User: The target is YieP, an uncharacterized HTH-type transcriptional regulator from Escherichia coli: MPLSAQQLAAQKNLSYVLAEKLAQRILKGEYEPGTILPGEIELGEQFGVSRTAVREAVKTLTAKGMVLPRPRIGTRVMPQSNWNFLDQELLTWWMTEENFHQVIDHFLVMRICLEPQACLLAATVGTAEQKAHLNTLMAEMAALKENFRRERWIEVDMAWHEHIYEMSANPFLTSFASLFHSVYHTYFTSITSDTVIKLDLHQAIVDAIIQSDGDAAFKACQALLRSPDK

The starting design is a 65-residue minibinder: QEDDDFKLPPEVEEIFQAMFKRALDQGFKYSREDFLKGRKHLRDNGGDMDAAAFFALNIARANAQ

What is the site like?

Reply: The target offers a nonpolar surface of Ala9, Ala10, Leu14, Val17, Leu18 and Phe47, alongside Gln6, Gln7, Asn13, Tyr16, Lys21, Arg25 and Gln46. These all lie in helices, while Gly48, Val49 and Ser50 belong to a loop. The starting binder has no reliable placement on the target. All structures and binding effects here are computed predictions, not experimental findings.

User: Each trial edits the parent, the best design so far. What does E11D+Q26L+G47H do?

Reply: It is predicted to weaken binding. Two edits fall in the binder's first helix and one in a loop. Neither design docks convincingly, so contacts cannot explain the result.

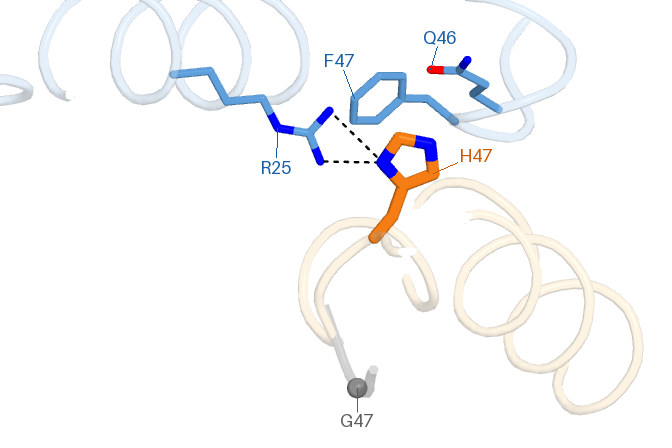
G47H near target Arg25, Gln46 and Phe47, with the parent overlaid on the new pose, old side chain gray, new orange and target residues blue. The close-ups each come from a single predicted structure, whose polar contacts are dashed; the text follows the consensus of the predictions, so the two can differ.

User: And V12F+I15W+M49H?

Reply: This is predicted to be deleterious. It puts bulky rings into the first and third helices, but the placement remains too uncertain to show whether they crowd anything.

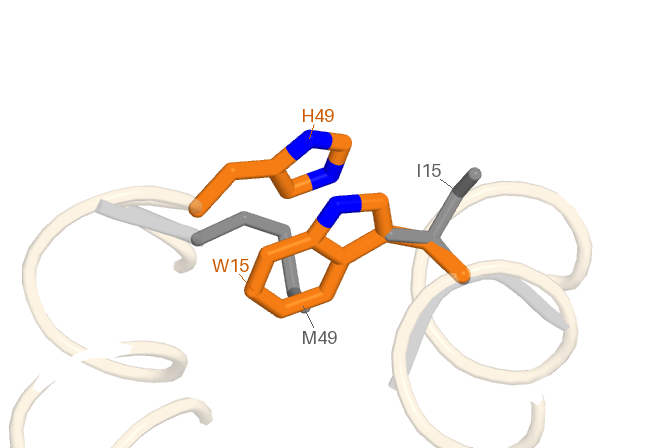
I15W and M49H, parent overlaid on the new pose, with no target residue close enough to draw.

User: What about M19H+D50V?

Reply: Weaker binding is predicted. The first helix gains a polar ring and the third loses a negative charge, still without a dependable pose.

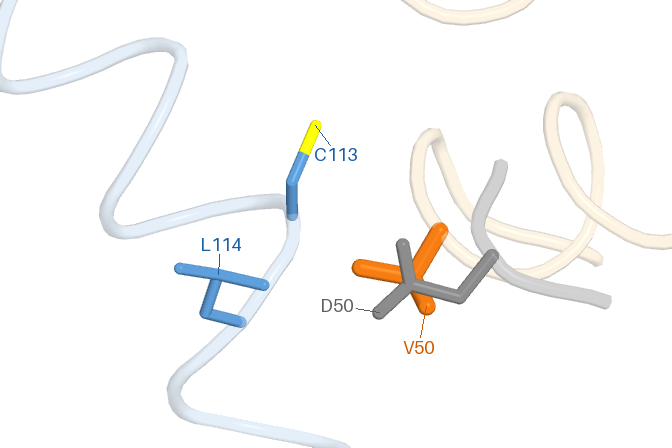
D50V near target Cys113 and Leu114, parent overlaid on the new pose.

User: How does V12T+I15V+M49T fare?

Reply: It is predicted to weaken binding. Each edit removes nonpolar surface, a possible cause, though there are no trustworthy contacts to check.

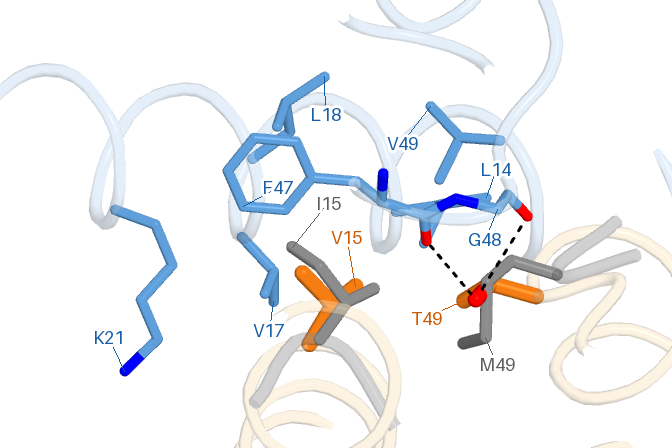
M49T and I15V with target Leu14, Val17, Leu18 and Phe47.

User: And M19L+Q26L+R61A?

Reply: The predicted effect is deleterious, so the start remains the parent. Two new leucines in the first helix and a trimmed arginine in the third leave the docking unresolved.

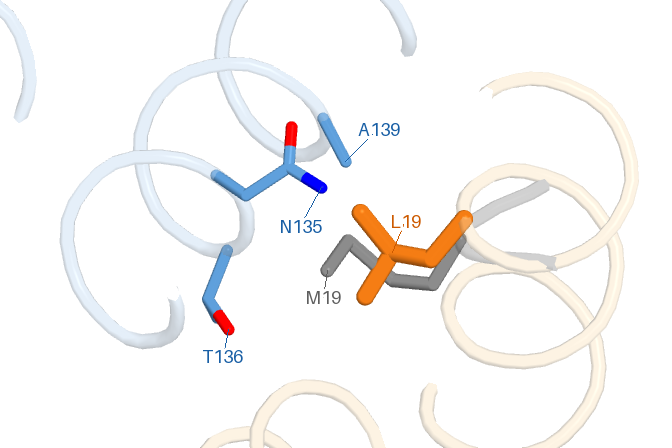
M19L near target Asn135, Thr136 and Ala139, parent overlaid on the new pose.

User: What does E11D+M19I+F54V do?

Reply: It is predicted to strengthen binding and becomes the parent. A defined pose now appears. In the first helix, Asp11 forms a salt bridge with target Arg25, hydrogen-bonds to Gln46 and rests against Phe47, while binder Ile19 grazes target Leu14 and Val17. In the third helix, Val54 meets target Gln7 and Ala10, where a compact side chain may fit better than phenylalanine. No single edit can take the credit.

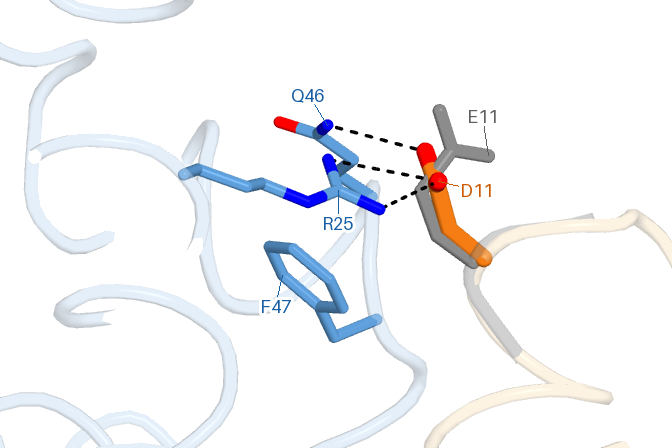
E11D with target Arg25, Gln46 and Phe47.

User: What about V12I?

Reply: It is predicted to be neutral and is not kept. Binder Val12 already lies against target Phe47. Isoleucine also reaches Gly48, but the extra methyl group seems to add little.

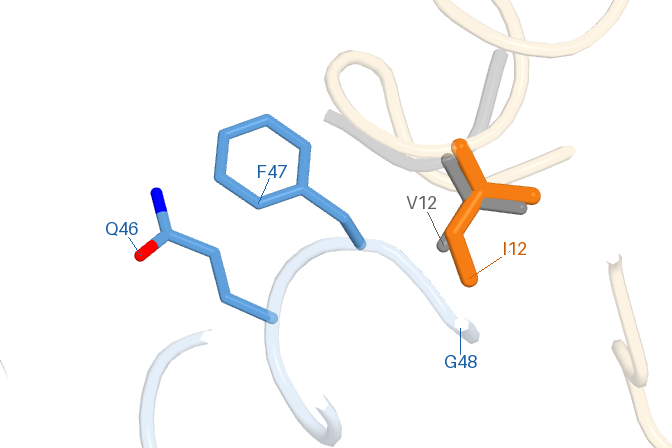
V12I with target Gln46, Phe47 and Gly48.

User: And Q26N?

Reply: Binding is predicted to weaken. Gln26, in the first helix, only brushes target Asn13, yet shortening it makes the pose unreliable. The amide's reach may matter, though so light a contact hardly explains the loss.

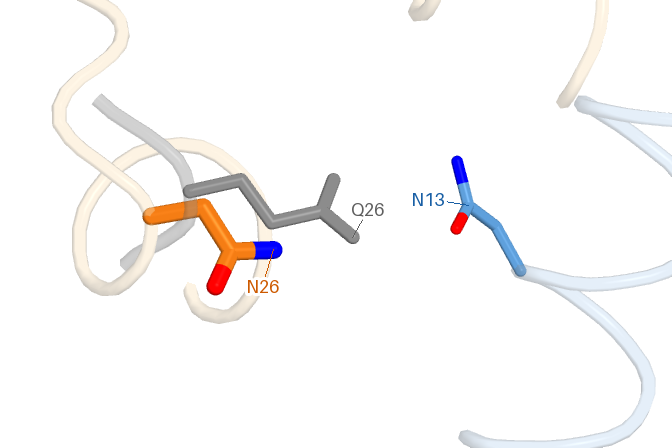
Q26N with target Asn13.

User: How does R22V fare?

Reply: It is predicted to be strongly deleterious. Binder Arg22 hydrogen-bonds to target Asn13 and lies along Asn13, Tyr16 and Val17. With valine, the binder has no settled placement. Valine probably cannot span that surface, and it also favors helices less.

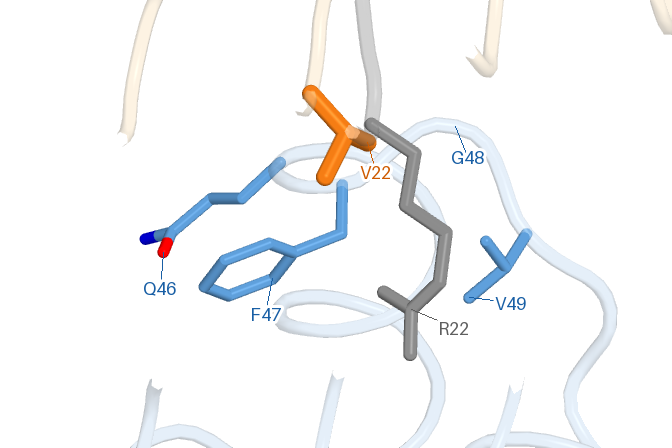
R22V near target Gln46, Phe47, Gly48 and Val49, parent overlaid on the new pose.

User: What about I19F+R22W+V54L?

Reply: A slight weakening is predicted, so the parent stays. Binder Phe19 engages target Leu14 and Val17 more fully, and binder Trp22 covers the same residues as arginine without its hydrogen bond. Position 54 shifts from target Gln7 and Ala10 to Gln6, while binder Ile15 and Ala18 lose target Val17. A large side chain at 22 may preserve much of arginine's role, although the other edits blur the comparison.

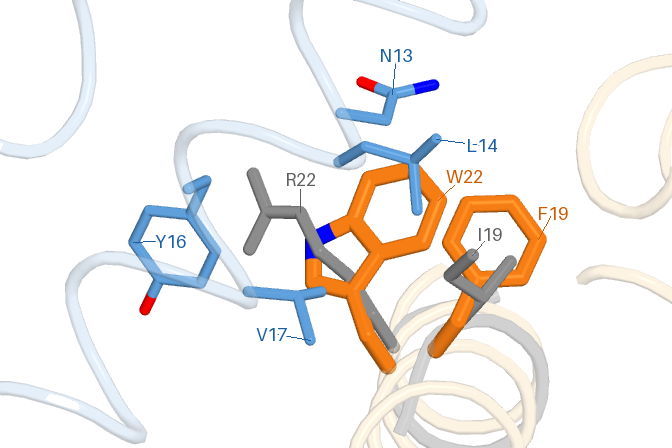
R22W and I19F with target Asn13, Leu14, Tyr16 and Val17.

User: And S31T+K40R+D50E?

Reply: This is predicted to be neutral and is set aside. Binder positions 31, in a loop, and 40, in the second helix, make no lasting target contact before or after. Glu50 keeps aspartate's hydrogen bonds to target Ser50. Elsewhere, binder Arg22 loses its hold on target Asn13 without evident net cost.

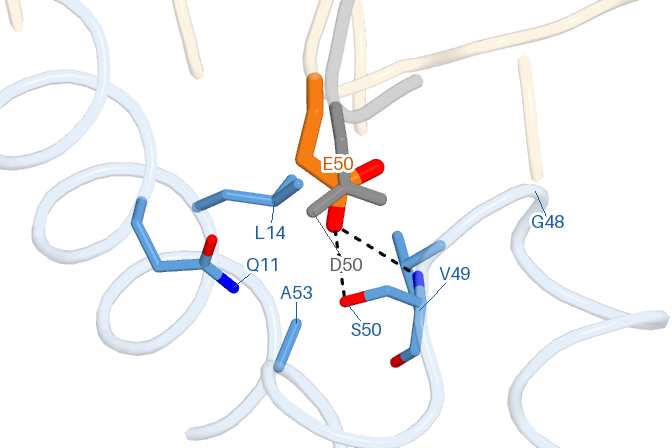
D50E with target Leu14, Gly48, Val49 and Ser50.

User: What does A23F do?

Reply: It is predicted to strengthen binding greatly and is carried forward. Ala23, in the first helix, has no stable contact with the target, whereas phenylalanine lies against target Asn13. Binder Ile19 now meets Asn13 too. The ring plausibly fills space that alanine leaves open, showing that a polar residue can offer a packing surface.

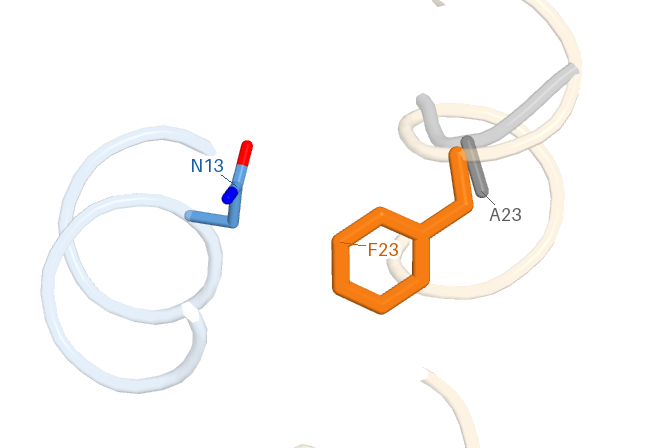
A23F with target Asn13.

User: What about D50E alone?

Reply: Predicted binding is essentially unchanged, and Asp50 stays. The longer acid retains target Leu14 and Ser50 and adds Val49, but binder Met49 loses its backbone hydrogen bond to target Gly48. Gains and losses along the third helix may cancel.

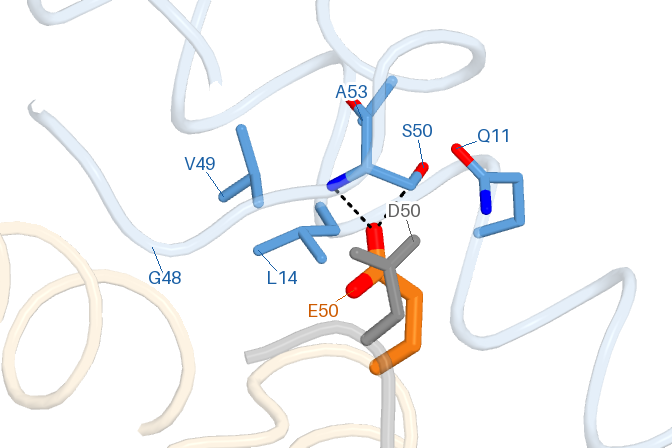
D50E with target Leu14, Gly48, Val49 and Ser50.

User: And I15L+A56L?

Reply: The pair is predicted to be slightly beneficial and enters the parent. Binder Leu15 keeps isoleucine's nonpolar partners, target Val17, Leu18 and Phe47, while leaving Lys21. Binder Ile19 gains target Val17. Position 56 has no persistent target contact either way, so any contribution is probably indirect. The two effects cannot be separated.

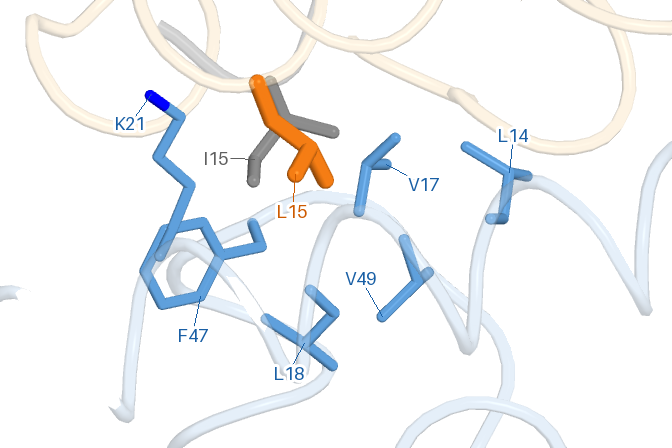
I15L with target Val17, Leu18, Lys21 and Phe47.

User: How does I19L+D50E+N58Q fare?

Reply: It is predicted to be neutral and is not adopted. Binder Gln58 turns a glancing contact with target Gln6 into a hydrogen bond, binder Glu14 gains a salt bridge to target Lys21, and the acid at 50 still holds target Ser50. Possibly offsetting the gains, binder Leu19 loses target Val17 and binder Asp11 loses target Gln46.

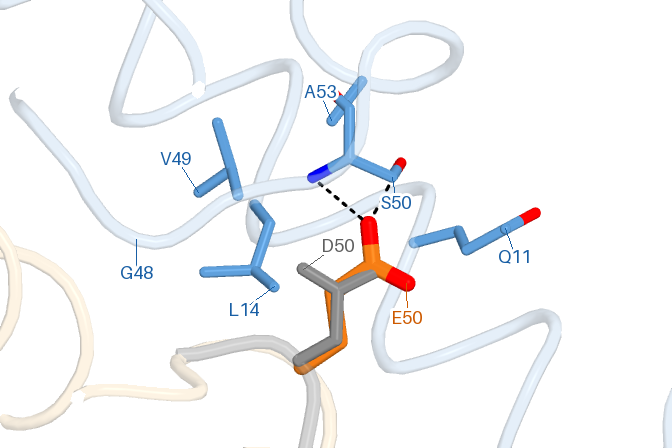
D50E with target Leu14, Gly48, Val49 and Ser50.

User: What about L15G+R22Q+N58L?

Reply: It is predicted to weaken binding sharply, and the pose becomes uncertain. Glycine removes the side chain covering target Val17, Leu18 and Phe47 and may loosen the helix. Glutamine shortens the reach across target Asn13, Tyr16 and Val17. These seem likelier causes than replacing the peripheral Asn58, but the trial isolates none of them.

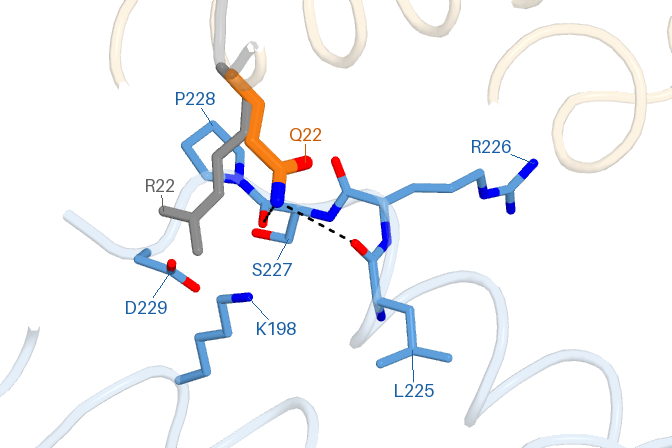
R22Q near target Lys198 and Leu225 through Asp229, parent overlaid on the new pose.

User: And L15I+L57V?

Reply: The prediction is neutral, leaving the parent in place. Binder Ile15 keeps the nonpolar patch and regains target Lys21. In the third helix, Val57 retains target Ala10 and trades Ala9 for Gln6. Both positions appear to tolerate similar aliphatic side chains.

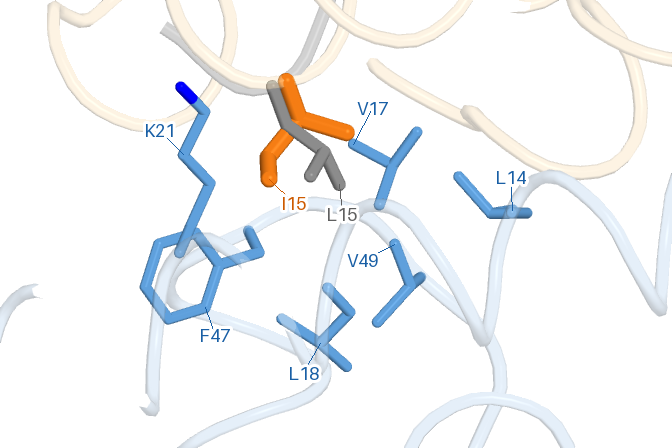
L15I with target Val17, Leu18, Lys21 and Phe47.

User: What does R61A do?

Reply: It is predicted to be neutral and is not retained. Arginine and alanine both only skim target Gln6, suggesting that this third-helix position needs neither length nor charge.

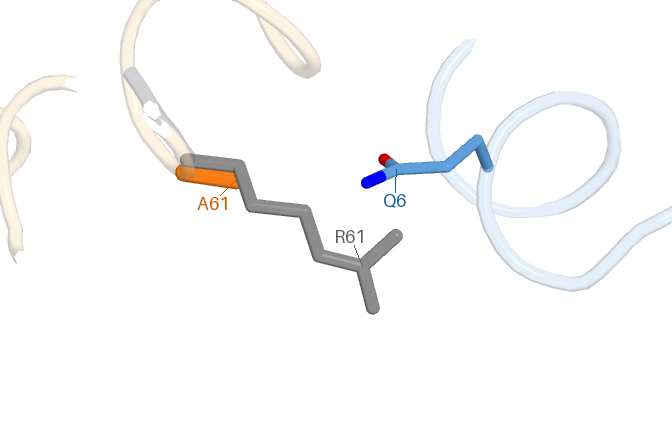
R61A with target Gln6.

User: Which design is best overall?

Reply: The one carrying E11D+I15L+M19I+A23F+F54V+A56L, which has a confidently modelled interface and is predicted to bind far more strongly than the start: QEDDDFKLPPDVEELFQAIFKRFLDQGFKYSREDFLKGRKHLRDNGGDMDAAAVFLLNIARANAQ

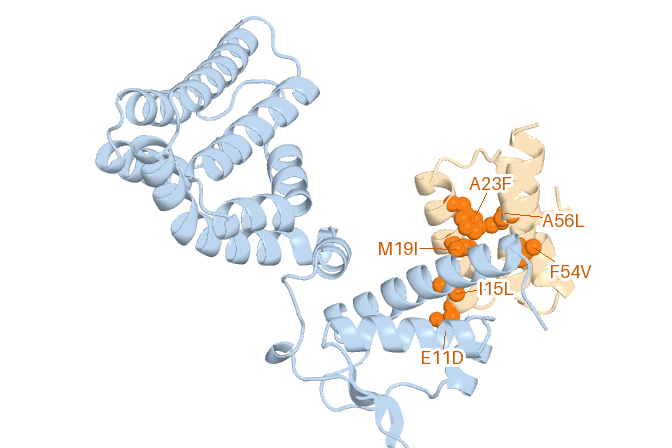
The final complex, target pale blue and binder pale orange, with side chains that differ from the start as orange spheres.

User: What does this target want from a binder?

Reply: The predictions favor two helices presenting a nonpolar center with polar contacts around it. In the first helix, aliphatic side chains at 12, 15 and 19 cover target Leu14, Val17, Leu18 and Phe47. Binder Asp11 and Glu14 pair their negative charges with target Arg25. Around target Asn13, the favored set is a long Arg22, a hydrogen-bonding Gln26 and an aromatic Phe23, the clearest gain from a single edit.

In the third helix, Met49 lies against target Leu14 and the loop, with a backbone hydrogen bond to Gly48, and either acid at 50 hydrogen-bonds to target Ser50. Small or medium nonpolar side chains at 53, 54 and 57 meet the target helix around Ala10.

The predictions argue against shortening binder residues 22 or 26, leaving alanine at 23 and, less certainly, stripping the side chain from 15. Slightly longer side chains at 12 or 50 bring no predicted benefit.